A leucine in a loop of the target sits among the side chains of the starting nanobody, next to a strand that pairs with the binder's CDR3. The target is an inhibitor I9 domain-containing protein from Russulaceae. All structures and binding effects here are computed, and none is measured.

Target: MSATGSTIPLHHSYIVVFKKSASDEVINDQAEKVNLNGGTVERKFSSTLLRGFSAEIPNTYLMTLQQSLTQDDSQIDYIEPDSTVTTQMT

Starting nanobody: QVQLQESGGGLVQAGDSLRLSCTTSGSLSDLLVVGWFRQAPGEEREFGASILKSGRTDYADSVKGRFTISRDNAKNTVYLQMNSLKAEDTAVYYCAAALDNLGYNTDDSLYWGQGTQVTVSS

The two are predicted to dock like this:
């Protein structure tokens, strides 16, 4: 029995946070890579308070990003789930 | 327009604790991130701590372990608990925030408080 619309994309929204030293170009380049690898960038943040973007990211590409965090010169600080996606009633 | 008002600054002695408050004019839930910056005389303003709407916190290395940022949604207030204060913590402390509904946030889109002086005597 096929569910009606419940088979929506196989990935979740994330906030990708960069180190304060990351340039706007680095952030934009990574955001474009997400788009090119099957994701969808939703918001961008280029302030000294928060640097990064939010996006829907396929699981396979998310694993690649998380692996890159182990590099000494990684510009990404951390990645966390965007927990605000489920509470709207109307 | 979001307005931010800091309070709680003052003169303390080294080793003391102090709690700063940043009260917002609107709902705290409308802000993506709120944080504290500080600026000592003759220095550039530097990042101190931040808290995301999700509750995730971040700290500069210079304050990690001594400062704690927290939020109280019912009071629309973000706090900075500063413990084990040192003379080098002397600065004007600024609250800053970014709206949650902007598609692109830069320093030009941040809202800033007017600052509160913290002076730590030795």
């Amino acid at each position: 029995m096929s569910a009606t619309g419940s088979t929506i994309p196989l990935h979740h929204s994330y906030i990708v946070v960069f180190k304060k030293s990351a340039s706007d170009e680095v952030i934009n380049d990574q955001a474009e890579k997400v788009n090119l690898n099957g994701g969808t960038v939703e918001r961008k943040f280029s302030s000294t308070l928060l640097r990064g973007f939010s996006a829907e990211i396929p699981n396979t590409y998310l694993m690649t990003l998380q692996q890159s965090l182990t590099q000494d010169d990684s510009q990404i600080d951390y990645i966390e789930p965007d927990s605000t996606v489920t509470t709207q009633m109307t | 327009q979001v307005q931010l008002q800091e309070s709680g600054g003052g003169l303390v002695q080294a080793g003391d604790s102090l709690r700063l408050s940043c009260t917002t004019s609107g709902s705290l839930s409308d802000l993506l991130v709120v944080g504290w910056f500080r600026q000592a005389p003759g220095e550039e303003r530097e990042f101190g701590a931040s808290i995301l709407k999700s509750g995730r916190t971040d700290y500069a290395d210079s304050v990690k372990g001594r400062f704690t940022i927290s939020r109280d949604n019912a009071k629309n207030t973000v706090y900075l608990q500063m413990n084990s204060l040192k003379a080098e913590d002397t600065a004007v402390y600024y609250c800053a925030a970014a709206l949650d509904n902007l598609g692109y946030n830069t320093d030009d889109s941040l809202y800033w408080g007017q600052g509160t002086q913290v002076t730590v005597s030795s």

Numbering runs sequentially along each chain, without an antibody scheme. The loop leucine, target L49, meets binder V33, F37 and L110, while CDR3 forms backbone hydrogen bonds with target R43, K44 and S46. Each design mutates the parent, the best binder up to that point.

## Design 1: R56Y+T106Q

In CDR2, R56 rests against target Y78, while T106 in CDR3 grazes target S46 and S47. The pair is predicted to weaken binding sharply, and no reliable complex emerges. Losing a positive charge near target E80 may contribute, but the two effects cannot be separated.

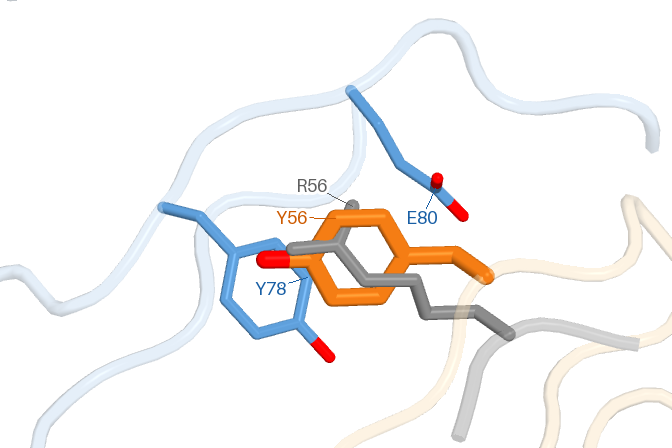
R56Y beside target Y78 and E80, with the old side chain gray, the new one orange and target residues blue. Dashes in these pictures mark polar contacts in a single prediction; the text follows the consensus of the predictions, so the two can differ.

## Design 2: G35I+S50M

G35 in CDR1 and S50 in CDR2 both lie at the edge of contact with target L49. Their replacement is predicted to weaken binding greatly. The binder has no dependable placement, possibly because the larger side chains fill space that L49 needs.

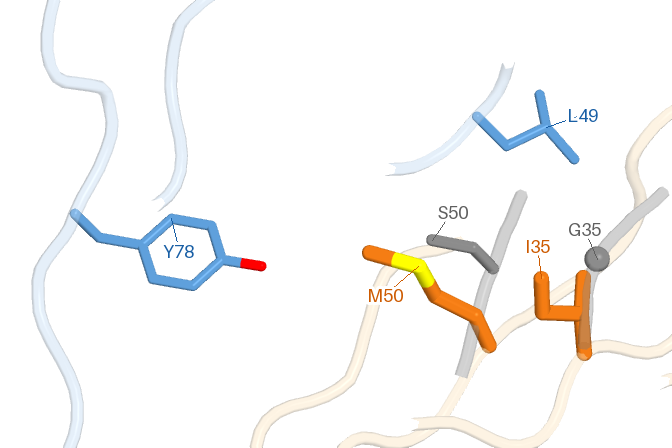
S50M and G35I with target L49 and Y78.

## Design 3: G35L+R56M

These mutations replace the glycine near target L49 and the arginine lying on target Y78. Binding is predicted to weaken severely, with no trustworthy pose. Methionine retains length and flexibility but no charge, and leucine may crowd L49; either could be responsible.

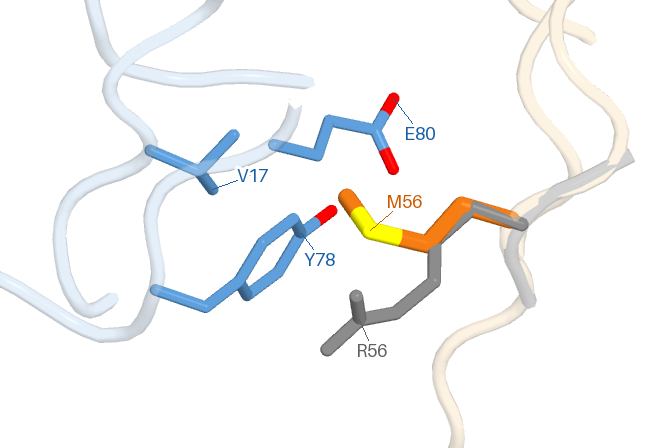
R56M laid onto the parent's pose, with target V17, Y78 and E80.

## Design 4: L32S

L32 in CDR1 contacts target F45 and L50. Serine is predicted to leave binding essentially unchanged, so the parent stays. S32 still reaches F45 but loses L50, suggesting that this hydrophobic contact contributes little.

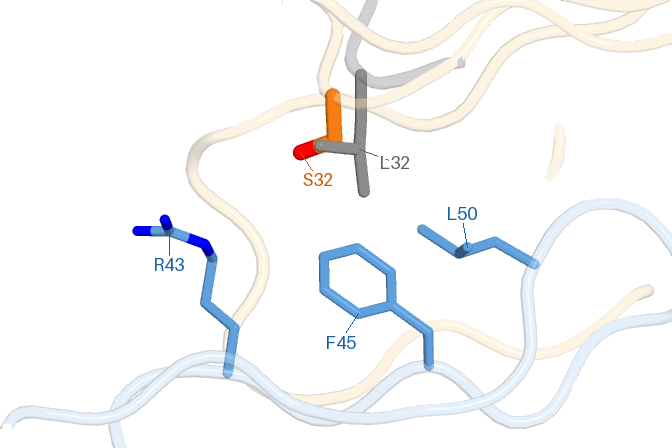
L32S with target R43, F45 and L50.

## Design 5: R56L+D107Y

R56 lies against target Y78. D107 in CDR3 contacts target S47 and T48, hydrogen bonding to both the side chain and backbone of T48. A large weakening of binding is predicted, and the pose becomes uncertain. A bulky tyrosine probably cannot reproduce the aspartate's compact hydrogen bonding, although R56L may share the blame.

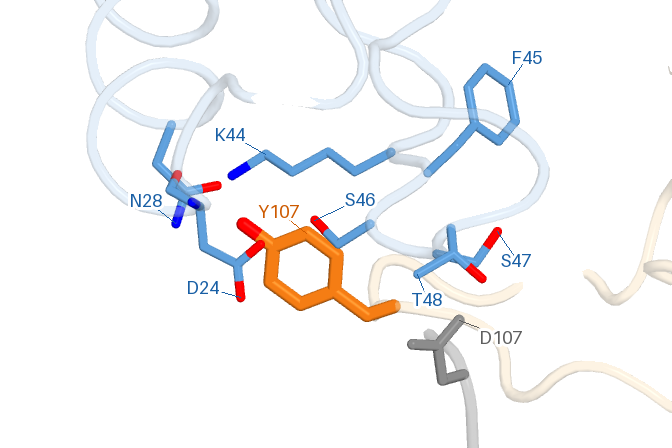
D107Y laid onto the parent's pose, with target residues including S46, S47 and T48.

## Design 6: N105S

N105 in CDR3 pairs its backbone with target K44 and S46 and leans on target F45. The mutation is predicted to strengthen binding, and this design becomes the parent. S105 keeps both backbone bonds, while its F45 contact and the hydrogen bond from binder Y104 to target S46 disappear. The contacts do not explain the gain, but the asparagine side chain appears dispensable.

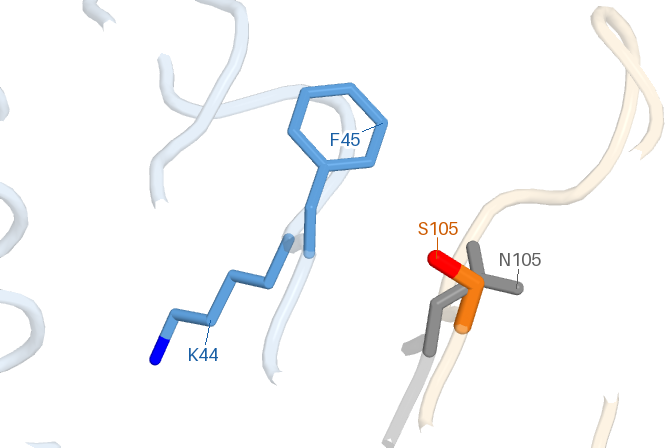
N105S with target K44 and F45.

## Design 7: Y104F+T106I

Y104 lies along target K44, and T106 only brushes target S46 and S47. Together the mutations are predicted to weaken binding markedly. I106 now presses on K44 and S46, F104 hardly reaches K44, and binder G103 and S105 lose their backbone bonds to the strand. The new hydrophobic contact seems a poor exchange for that pairing.

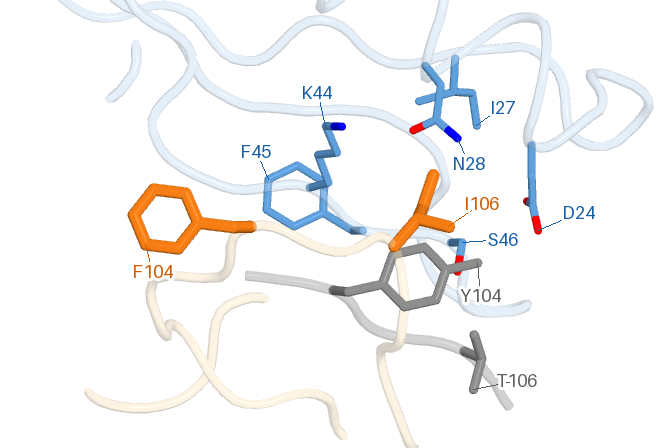
T106I and Y104F, with the old binder laid onto the new pose, near target K44, F45 and S46.

## Design 8: S105Y+D107R

S105 forms backbone bonds with target K44 and S46, and D107 hydrogen bonds to target T48. The design is predicted to weaken binding drastically and yields no credible complex. Arginine cannot accept hydrogen bonds through its side chain as aspartate does, and tyrosine may be too bulky beside the strand.

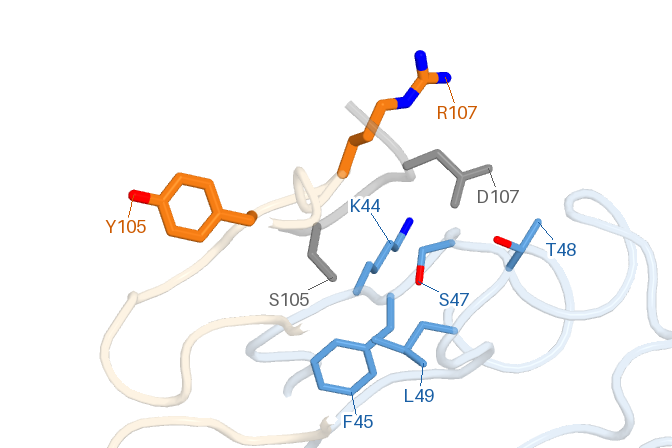
D107R and S105Y laid onto the parent's pose, with target K44, F45, S47, T48 and L49.

## Design 9: V33W+Y104V

V33 in CDR1 sits against target L49 and L50, and Y104 against target K44. The changes are predicted to weaken binding greatly, leaving the binder's position unresolved. Tryptophan may overfill the space beside the leucines, while valine offers the lysine much less surface.

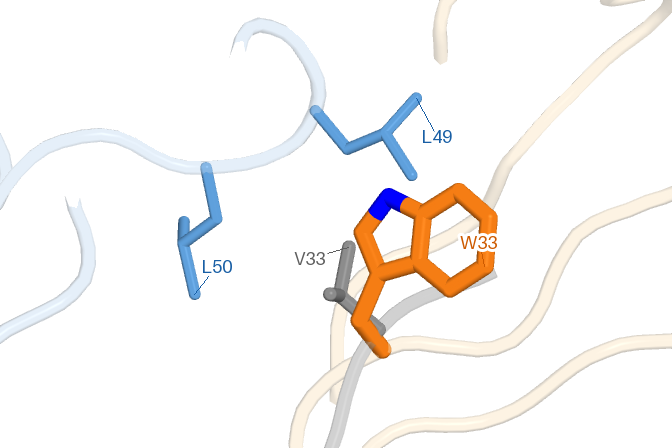
V33W with target L49 and L50.

## Design 10: L99P+G103L

Within CDR3, L99 has no persistent target contact, and G103 forms a backbone bond with target K44. This pair is predicted to strengthen binding and joins N105S in the parent. L103 preserves the bond, and P99 makes no lasting contact either. Both mutations restrict backbone freedom and might help hold the loop in shape, though neither is tested alone.

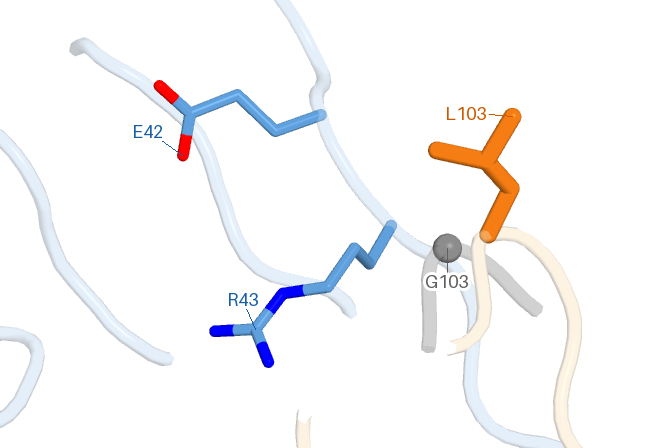
G103L with target E42 and R43.

## Design 11: A97S+T106V

In CDR3, A97 is marginally in contact with target L49, as T106 is with target S46 and S47. Binding is predicted to weaken. Both contacts remain faint, and binder L32 gains a contact with target I15, so the contacts offer no clear cause.

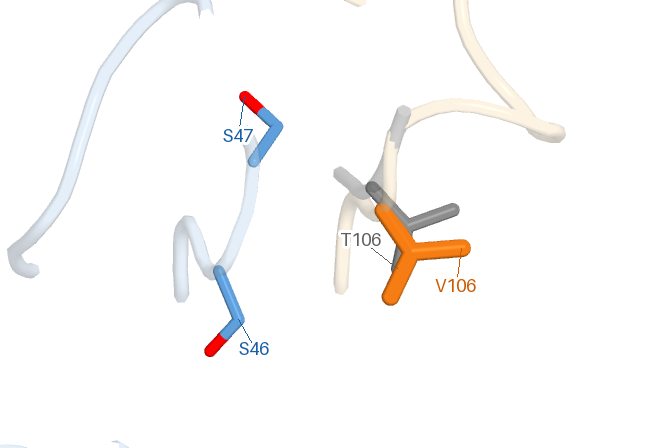
T106V with target S46 and S47.

## Design 12: K53Q

K53 in CDR2 skims target S83. Glutamine is predicted to have little effect on binding and is not kept. Q53 skims target T84 instead, binder L52 reaches target L50, and binder D100 loses its salt bridge to target R43. Position 53 appears peripheral.

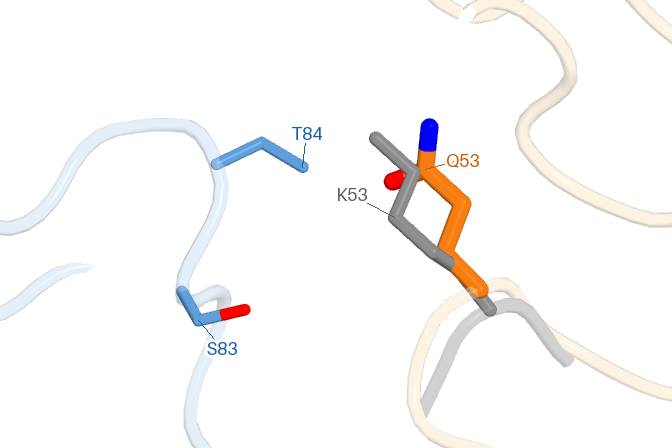
K53Q with target S83 and T84.

## Design 13: G35A+S105P

G35 borders target L49. In this parent, S105 touches target F45 as well as bonding to the backbone of K44 and S46. The combination is predicted to weaken binding severely, and no convincing pose is found. Proline lacks the backbone amide hydrogen needed for strand pairing, a plausible cause that leaves the effect of alanine unknown.

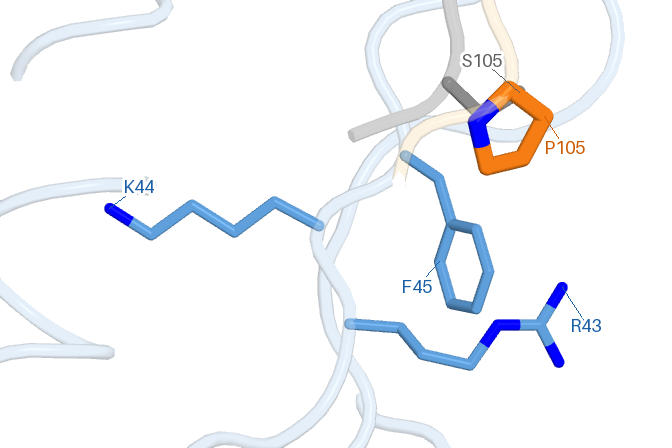
S105P with target R43, K44 and F45.

## Design 14: R56V+Y104R

R56 contacts target Y78 and, in this parent, forms a salt bridge with target E80. Y104 rests on target K44. The mutations are predicted to weaken binding substantially. V56 touches Y78 and E80 but cannot form the bridge, and R104 has no stable target contact, perhaps because the lysine repels it.

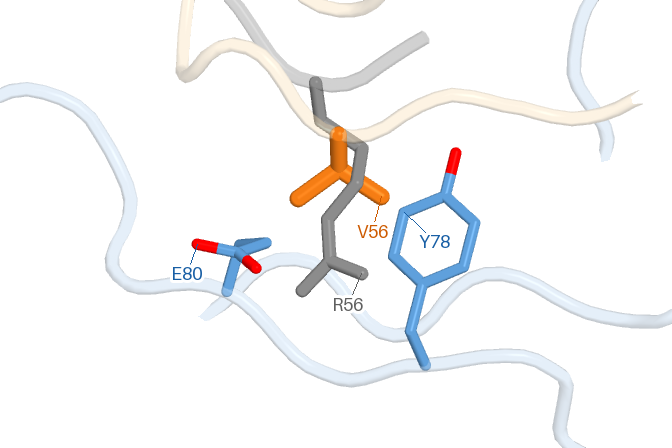
R56V with target Y78 and E80.

## Design 15: L52F

L52 in CDR2 sits against target Y78. Phenylalanine is predicted to weaken binding. F52 nevertheless reaches target I15, L50 and Y78, while binder L32 picks up I15 and binder R56 presses on target E80. The added contacts do not account for the loss, although the ring may fit less comfortably than leucine.

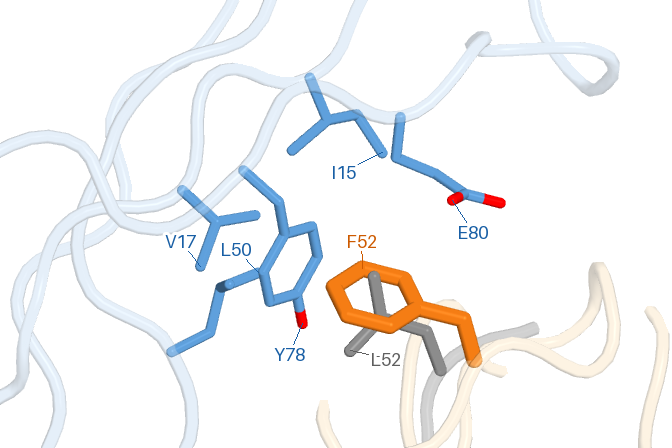
L52F with target I15, V17, L50, Y78 and E80.

## Design 16: A96L

A96, at the base of CDR3, just reaches target L49. With leucine here, binding is predicted to weaken. L96 makes no closer contact with L49, so its extra bulk may instead disturb the binder's own packing.

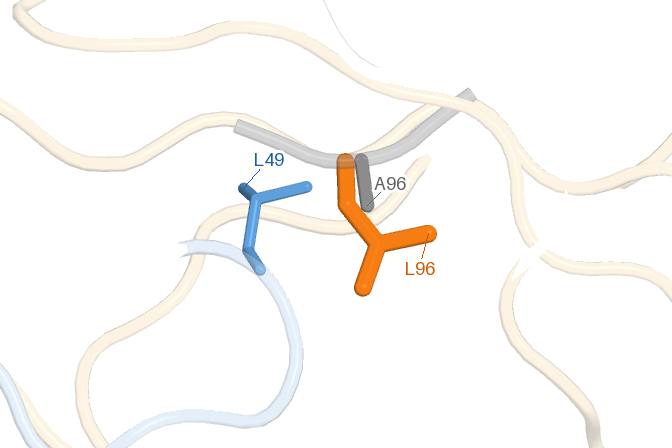
A96L with target L49.

## Design 17: L52Q+L103F

L52 contacts target Y78, and L103 bonds to the backbone of target K44. The design is predicted to weaken binding. Q52 touches target L50 and hydrogen bonds to Y78 and E80, while F103 keeps its backbone bond and adds target E42. Binder V33 loses L50, and binder D58 is no longer close to the like charge of target D77. Burying a polar amide may cost more than its bonds return, but L103F could also contribute.

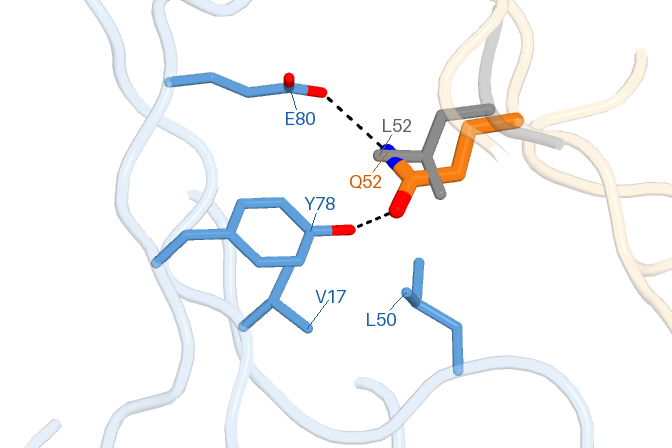
L52Q with target V17, L50, Y78 and E80.

## Design 18: S105L+S109D

S105 pairs with the backbone of target K44 and S46 and touches F45, whereas S109 in CDR3 has no regular target contact. The mutations are predicted to strengthen binding, and both enter the parent. L105 retains the pairing and lies against F45 and S47. Binder D107 gains a hydrogen bond to S47, L52 reaches target L50, and L110 loses S47. Leucine probably covers the strand well, though an indirect contribution from D109, which makes no steady contact, remains possible.

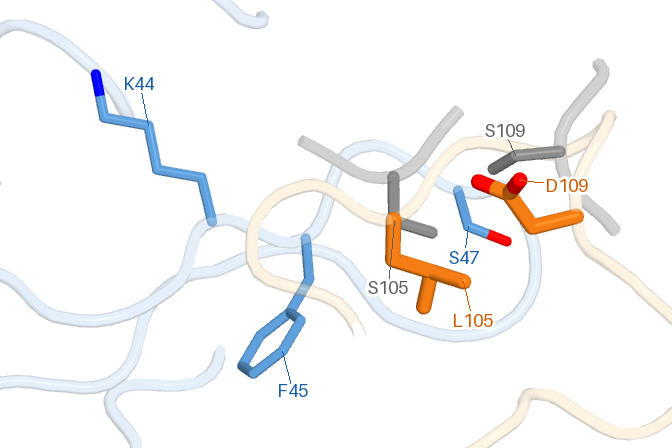
S105L and S109D with target K44, F45 and S47.

## Design 19: A96Y+L102G

A96 and L102, both in CDR3, lightly touch target L49 and R43, respectively. Replacing them is predicted to weaken binding sharply. Y96 presses on L49, G102 stays marginal to R43, and binder L52 loses target Y78. As with A96L, bulk at position 96 may disturb packing, while glycine may loosen the loop.

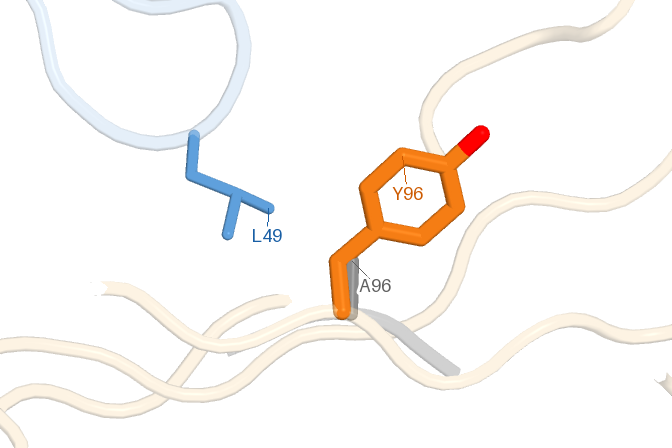
A96Y with target L49.

## Final design

Design 18 is the best overall, carrying L99P+G103L+N105L+S109D relative to the start. It is predicted to bind much more strongly than the starting nanobody, and its interface is modelled with confidence.

Final nanobody: QVQLQESGGGLVQAGDSLRLSCTTSGSLSDLLVVGWFRQAPGEEREFGASILKSGRTDYADSVKGRFTISRDNAKNTVYLQMNSLKAEDTAVYYCAAAPDNLLYLTDDDLYWGQGTQVTVSS

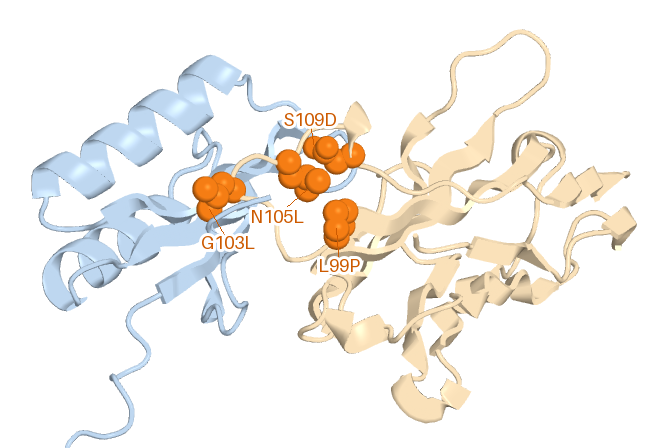
The final complex, with the target pale blue, the binder pale orange and side chains that differ from the start as orange spheres.

## What the target wants

The predictions favor a CDR3 whose backbone pairs with target K44 and S46 through positions 103 and 105. Leucine suits both positions, and at 105 it also covers target F45 and S47. Alongside, Y104 lies on target K44, D107 hydrogen bonds to S47 and T48, and D100 forms a salt bridge with R43.

Around target L49 and L50, the favored surface combines hydrophobic V33, F37, L52 and L110 with small residues at 35, 50, 96 and 97. In CDR2, R56 lies on target Y78, S54 hydrogen bonds to E80, and D58 pairs with K20, which framework F47 also contacts. Positions 32 and 53 tolerate the polar replacements tried.

The predictions argue against enlarging A96 or placing an aromatic ring at 52. With less certainty, because these mutations occur only in pairs, they also disfavor replacing G35, R56, Y104, T106 or D107, enlarging V33, and putting proline or tyrosine at 105. Added contacts are best avoided when they crowd target L49 or displace the backbone pairing.